Researcher: The target is a TIGR03618 family F420-dependent PPOX class oxidoreductase from an Actinomycetes bacterium: MNHLDAIDPELFNNPFATLTTLGAGGDPQMTAVWFRVEDGKILISATARRRKVKNLMADPRCSLFIFHPTTGDYCVELRGTAQVVDDADYAIADLISPRYNADFRGFDSPTDRRMGIIVTPERVIVTDVRAH

The starting binder is a nanobody, numbered sequentially along its chain: QVQLAETGGGLVQPGGARTLSCAASESISIFEFVGWYRQAPGKPRELVAEIYSDGEINYGDSLKGRFTISRDNAANTVNLQMNNLAPEDTALYYCNAFSENSPPEQKYWGQGTQVTVSS

Folding the sequences together gives this model.
Amino acid sequence: MNHLDAIDPELFNNPFATLTTLGAGGDPQMTAVWFRVEDGKILISATARRRKVKNLMADPRCSLFIFHPTTGDYCVELRGTAQVVDDADYAIADLISPRYNADFRGFDSPTDRRMGIIVTPERVIVTDVRAH
Amino acid sequence: QVQLAETGGGLVQPGGARTLSCAASESISIFEFVGWYRQAPGKPRELVAEIYSDGEINYGDSLKGRFTISRDNAANTVNLQMNNLAPEDTALYYCNAFSENSPPEQKYWGQGTQVTVSS
């Protein structure tokens, strides 16, 4: 089942999503992220020392929130789980970066470890007030 | 535009102590973490210590507990207390910070402050 099929595909033209992860004791953290939709999943790139990566390695539950890029009347929350994988060869990063005209290698110093975050949506909440 | 400024470097005798300070042009609360790095002549840059916004601290393994990082909210600085300094600690020390909410990962570096331990 591709949970994303219920979503207006123009939603994903928004260059940013808000990722919520859970820290110790369930403490929520929200950050803006670049993302890519790939085969019904959401790909995100971050380095290993970032709090969102540490959070997801300890507790894979997460949520992504996206507004439609041209109307505030349509938005989506994607609830699911994330898998964190080593991305030393930048394979996941290279799928994401072209939309942003960027190269993650240019952001990283030698002490950084690039990771891929692969979000599997499990529940989609669409808010659509445009029909009225 | 965030700016980081390191102070506290200089010449120190072996066995001595020194405190480095990293001041930011913005509140240090906007950073997910702030850290100190160093680069000795002929060596790669290495992590000395970092402190997260929630207070979690990590130290570089080579430092054997001689260094302490702390946040001073009143001064808006992140400080590195260095004890029992040895010639091997001679390096250019850099402050580094990551913005908590900036995609892509926005990081900032200071210009560095030299610590020289006389041999």

What is the site like?

Modeller: It combines the target's basic R49, R50, R51 and K54 with its aromatic F16, W34 and F107. All structures and outcomes here are computed rather than measured.

Researcher: Does the first trial, E to D at position 105, make the nanobody bind better?

Modeller: No, predicted binding stays about the same. The shorter acid still packs against target R50 and forms a salt bridge with it. The start remains the running best, which only an improvement replaces.

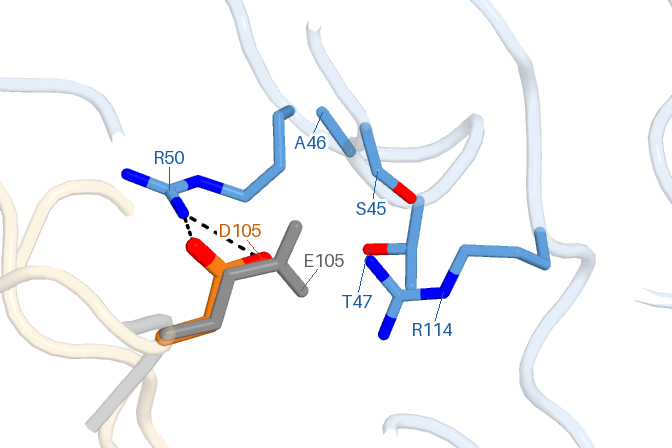
E to D at position 105, old side chain gray and new orange, with target T47, R50 and R114 in blue. Each close-up shows one of several predicted models, with close polar atoms joined by dashes; the text counts only contacts that most of the models share.

Researcher: Is D to L at position 54 predicted to strengthen or weaken binding?

Modeller: Predicted to weaken it. Aspartate forms a salt bridge with target R51, which leucine cannot do. That may be the cause, though the variant cannot be placed reliably.

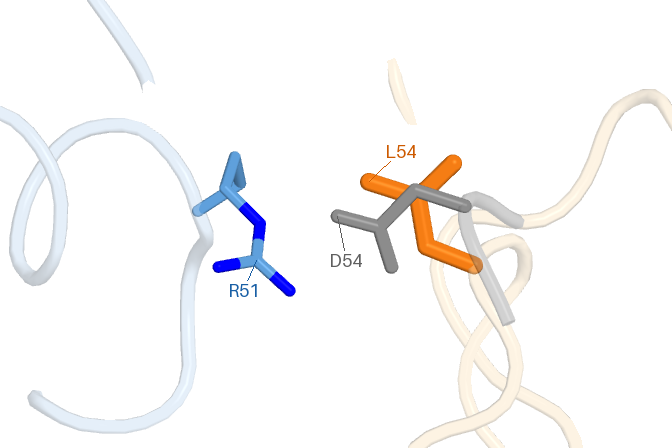
D to L at position 54, with target R51.

Researcher: Does binding survive E to H at position 32 intact?

Modeller: No, it is predicted to weaken. Glutamate lies against target R50 and R51, pairing with R50's charge and hydrogen-bonding to R51's backbone. Histidine lacks the negative charge, and the variant's placement is uncertain.

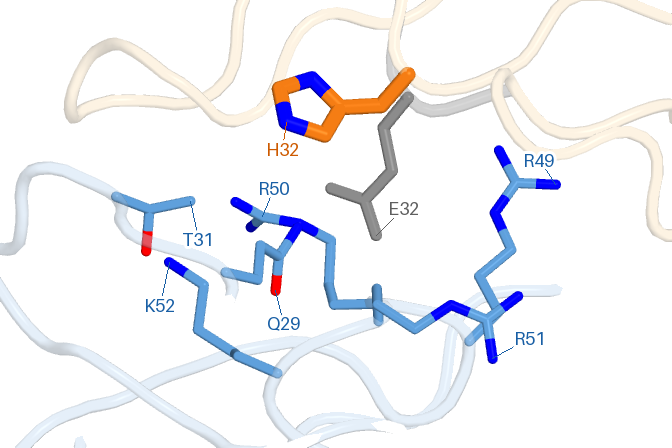
E to H at position 32, with target Q29, R50 and R51.

Researcher: How would F to K at position 33, E to G at position 50 and Y to W at position 52 change engagement?

Modeller: They weaken modelled engagement. The original residues meet target R49 through packing, a salt bridge and a hydrogen bond to its backbone, respectively. No dependable pose emerges afterwards, and no single substitution can be blamed.

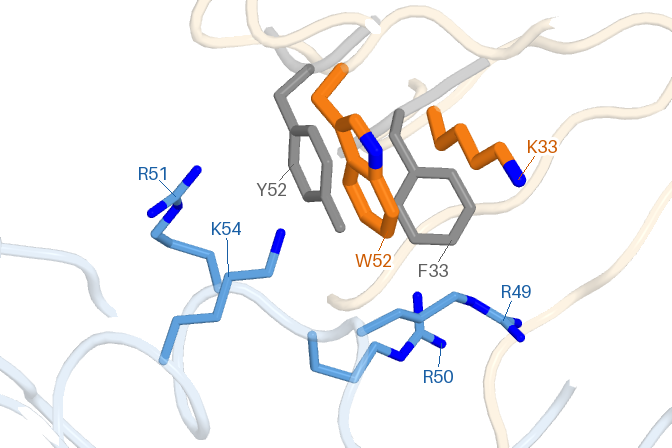
Y to W at position 52 and F to K at position 33, with target R49 and K54.

Researcher: Does E to R at position 100 make this a weaker binder?

Modeller: No, predicted binding is essentially unchanged. Either side chain only grazes target T31 and R50, which may be why reversing the charge matters so little.

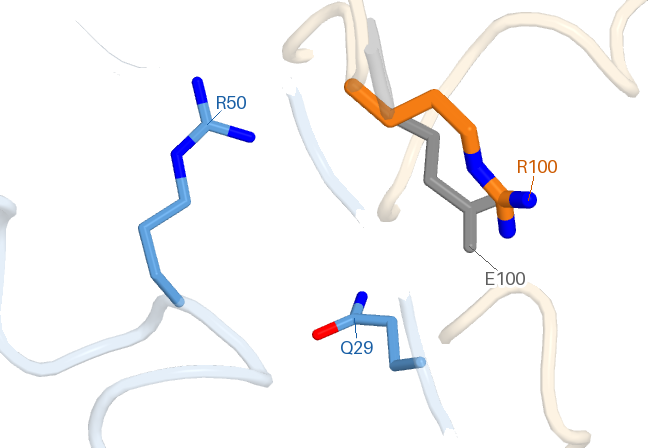
E to R at position 100, with target Q29 and R50.

Researcher: What's the verdict on F to M at position 33, E to A at position 100 and P to N at position 104?

Modeller: Favourable: predicted binding improves, and all three enter the running best. Methionine gives up phenylalanine's packing against target R49, alanine stays peripheral, and asparagine rests on target W34 and F107 as proline does.

Elsewhere, binder E32 gains a hydrogen bond to target Q29 but stops packing against target R50. Binder E50 pairs with target K54, and binder R45 meets target T111. These shifts may contribute, but the credit belongs to the combination.

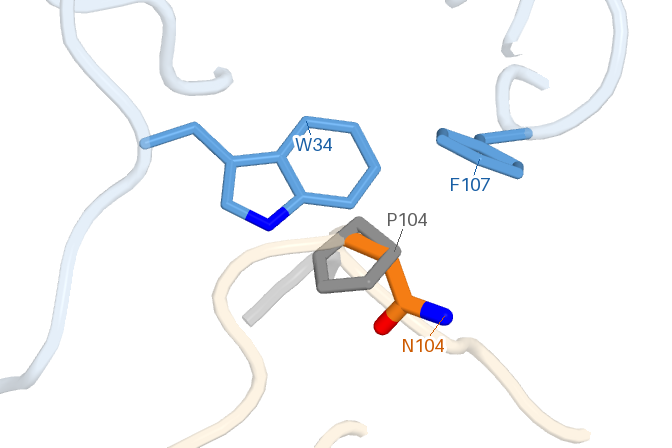
P to N at position 104, with target W34 and F107.

Researcher: Does E to D at position 32 improve on that design?

Modeller: No, predicted binding is far worse. Glutamate hydrogen-bonds to target Q29 and the backbone of target R51. Aspartate keeps the charge but may be too short for those bonds, although its placement is unresolved.

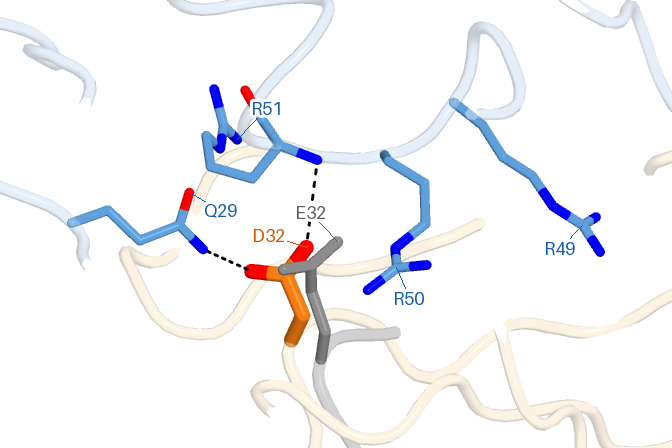
E to D at position 32, with target Q29 and R51.

Researcher: Do E to D at position 32, E to P at position 105 and K to R at position 107 together strengthen or weaken binding?

Modeller: Neither; predicted binding stays about the same, in a different pose. Binder D32 has no stable contact. Proline trades glutamate's salt bridges with target R50 and R114 for packing against target F107. Arginine keeps lysine's pairing with target D112 and bonds to the target backbone at G106 and F107. The new arrangement may offset the cost of aspartate. The running best stands.

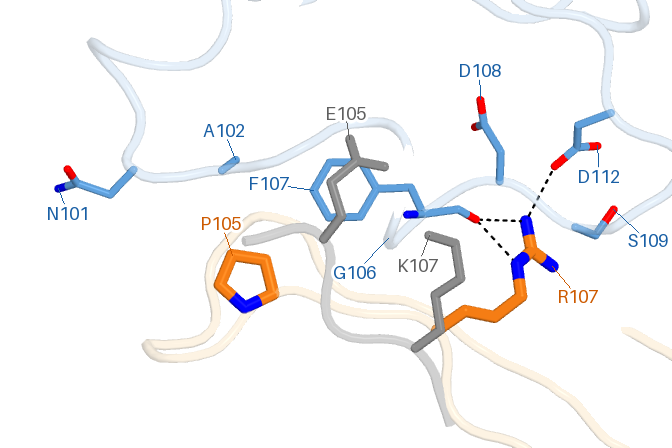
K to R at position 107 and E to P at position 105, with the old binder laid onto the new pose beside target F107 and D112.

Researcher: Does binding survive K to Q at position 107 intact?

Modeller: Yes, and it is predicted to improve. Lysine pairs with target D108 and D112 but sits near the positive target R50 and R114. Neutral glutamine hydrogen-bonds to the target's R49, D112 and F107 backbone. Relief from repulsion plausibly helps, even though binder E50 loses its salt bridges. This substitution joins the running best.

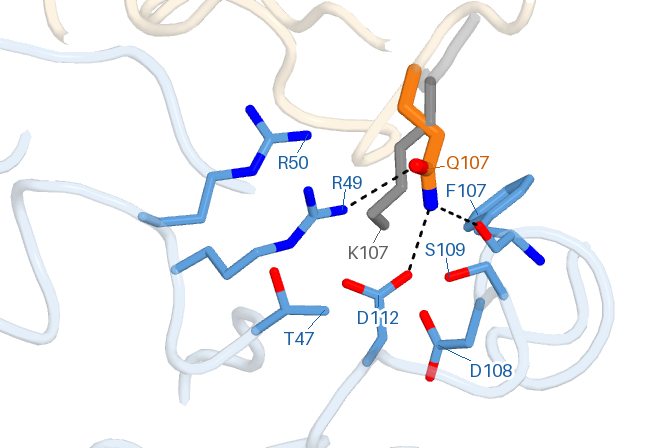
K to Q at position 107, with target R49, F107 and D112.

Researcher: How would E to D at position 32 change engagement in this background?

Modeller: It greatly weakens predicted engagement. Glutamate's hydrogen bonds to target Q29 and R51 disappear, and aspartate merely brushes R51. In this pose, reach seems to matter more than charge alone.

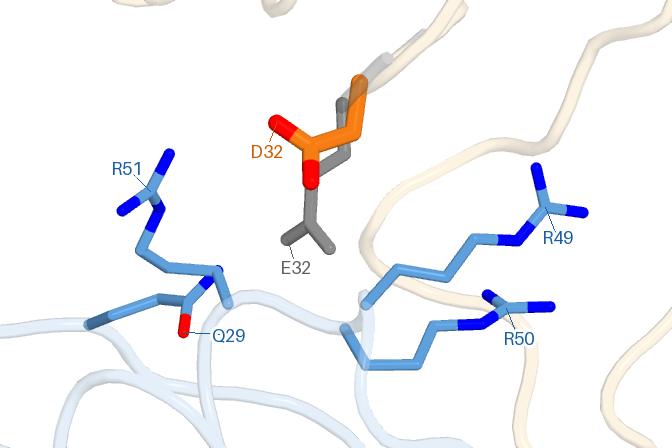
E to D at position 32, with target Q29, R50 and R51.

Researcher: Does Q to E at position 106 make the binder weaker?

Modeller: No, computed binding is about level. Both residues hydrogen-bond to target R50 through their own backbone, so the added charge finds no direct partner.

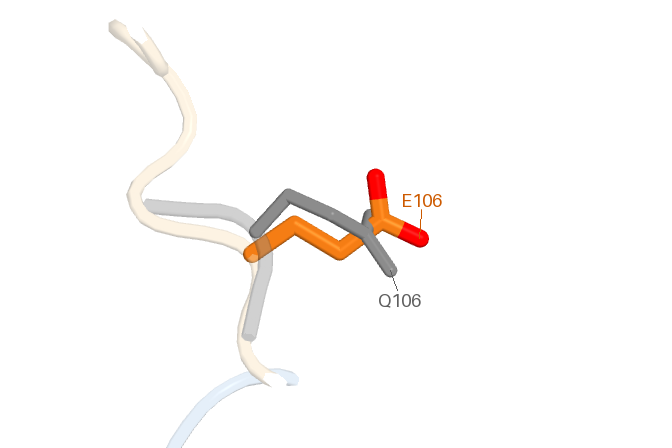
Q to E at position 106, with no target residue near enough to draw.

Researcher: What's the verdict on S to P at position 99?

Modeller: Neutral, with predicted binding much the same. The binder's backbone hydrogen bond to target R50 persists, suggesting that the loop accommodates proline's rigid ring.

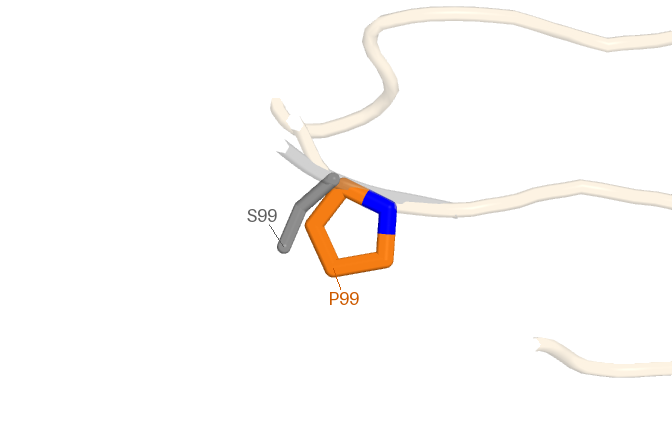
S to P at position 99, with no target residue near enough to draw.

Researcher: Does P to V at position 103 give better binding?

Modeller: No, predicted binding holds about steady. Valine keeps proline's packing against target F16, A32 and W34, though not V33. Either small nonpolar side chain seems to suit this patch.

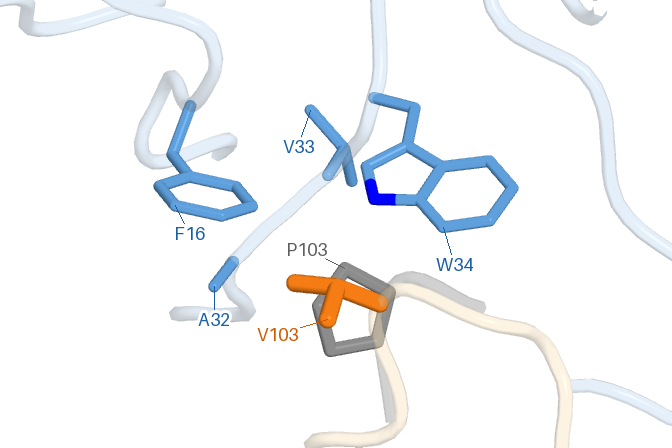
P to V at position 103, with target F16, A32, V33 and W34.

Researcher: Is F to V at position 98 expected to strengthen or weaken binding?

Modeller: Expected to weaken it. Phenylalanine lies against target R49 and R50, whereas valine reaches only R50. An aromatic face suits arginine's flat end, and new contacts elsewhere apparently fail to compensate.

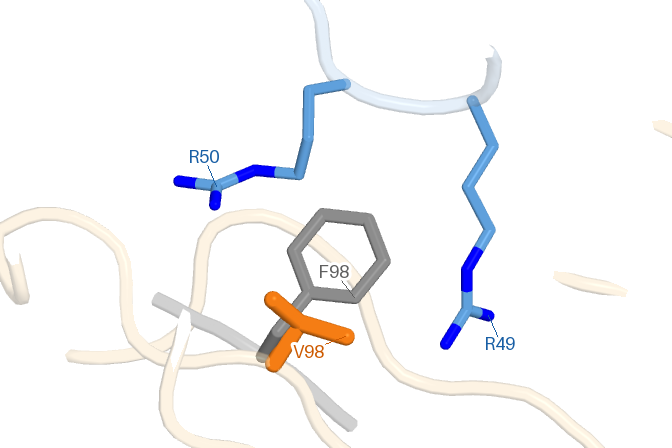
F to V at position 98, with target R49 and R50.

Researcher: Does binding survive Y to F at position 52 intact?

Modeller: No, predicted binding weakens sharply. Tyrosine hydrogen-bonds to target K54 and the backbone of target R49, while phenylalanine only packs against R49. The two differ by just a hydroxyl, which points to those bonds as important.

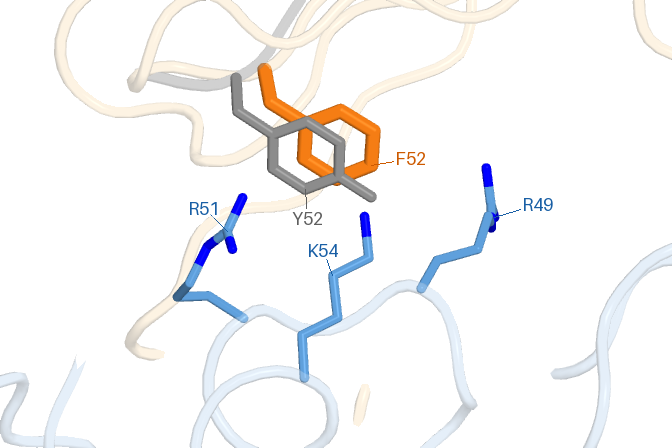
Y to F at position 52, with target R49, R51 and K54.

Researcher: How would F to W at position 98 change engagement?

Modeller: It greatly weakens modelled engagement. Both rings pack against target R49 and R50, so the contacts don't explain the drop. Tryptophan's extra bulk is one possibility.

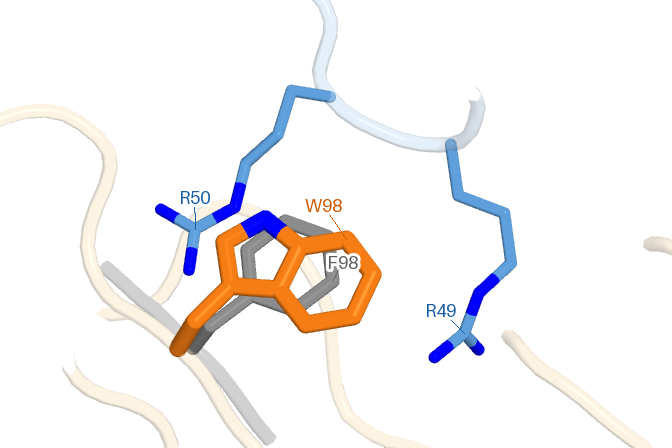
F to W at position 98, with target R49 and R50.

Researcher: Do F to K at position 98, S to G at position 102 and E to D at position 105 make a weaker binder?

Modeller: Yes, far weaker in the prediction. Lysine still lies against target R50 but puts positive charge beside target R49, where phenylalanine packs. Binder position 102 stays marginal. Aspartate retains the salt bridge to target R50 but loses glutamate's contacts with target A46, T47, F104, F107 and R114. The individual costs cannot be separated.

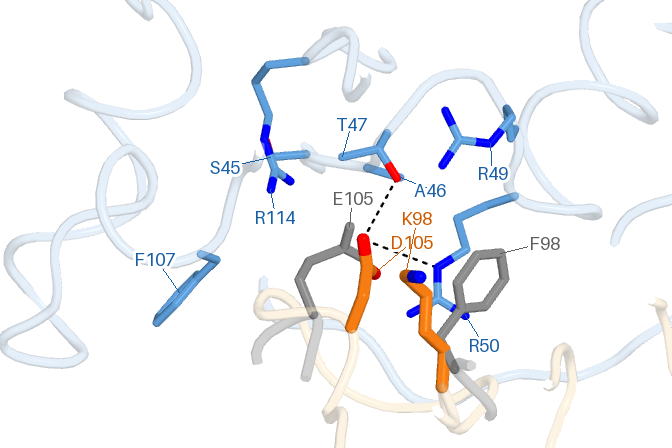
E to D at position 105 and F to K at position 98, with target R49, R50 and R114.

Researcher: Which design is best overall?

Modeller: The one carrying F to M at position 33, E to A at position 100, P to N at position 104 and K to Q at position 107. It is predicted to bind far better than the start, with a confidently modelled interface: QVQLAETGGGLVQPGGARTLSCAASESISIFEMVGWYRQAPGKPRELVAEIYSDGEINYGDSLKGRFTISRDNAANTVNLQMNNLAPEDTALYYCNAFSANSPNEQQYWGQGTQVTVSS

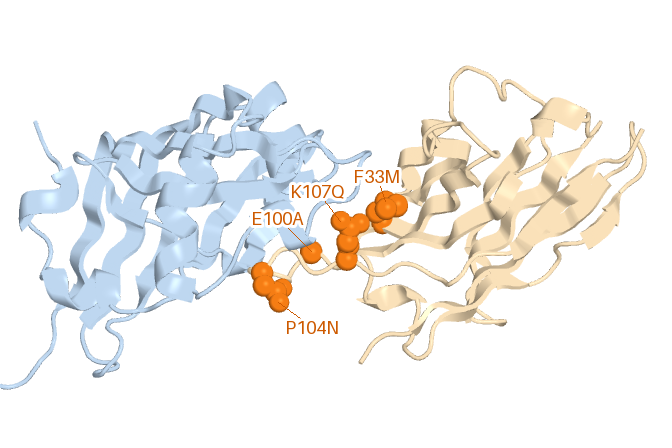
The final complex, target pale blue and binder pale orange, with side chains that differ from the start as orange spheres.

Researcher: What does this target want from a binder?

Modeller: Around the target's basic stretch, the predictions favour binder E32 for its reach, Y52 for its hydroxyl, D54 for its charge and F98 for its medium-sized aromatic ring. Binder E56 and E105 add salt bridges, a small nonpolar residue at position 103 covers the aromatic patch, and neutral glutamine does better than lysine at position 107. Binder positions 99, 100 and 106 tolerate the substitutions tried.

In this pose, the predictions argue against shortening the binder's E32, removing its Y52 hydroxyl or D54 charge, resizing its F98, and probably placing positive charge close against the target's arginines.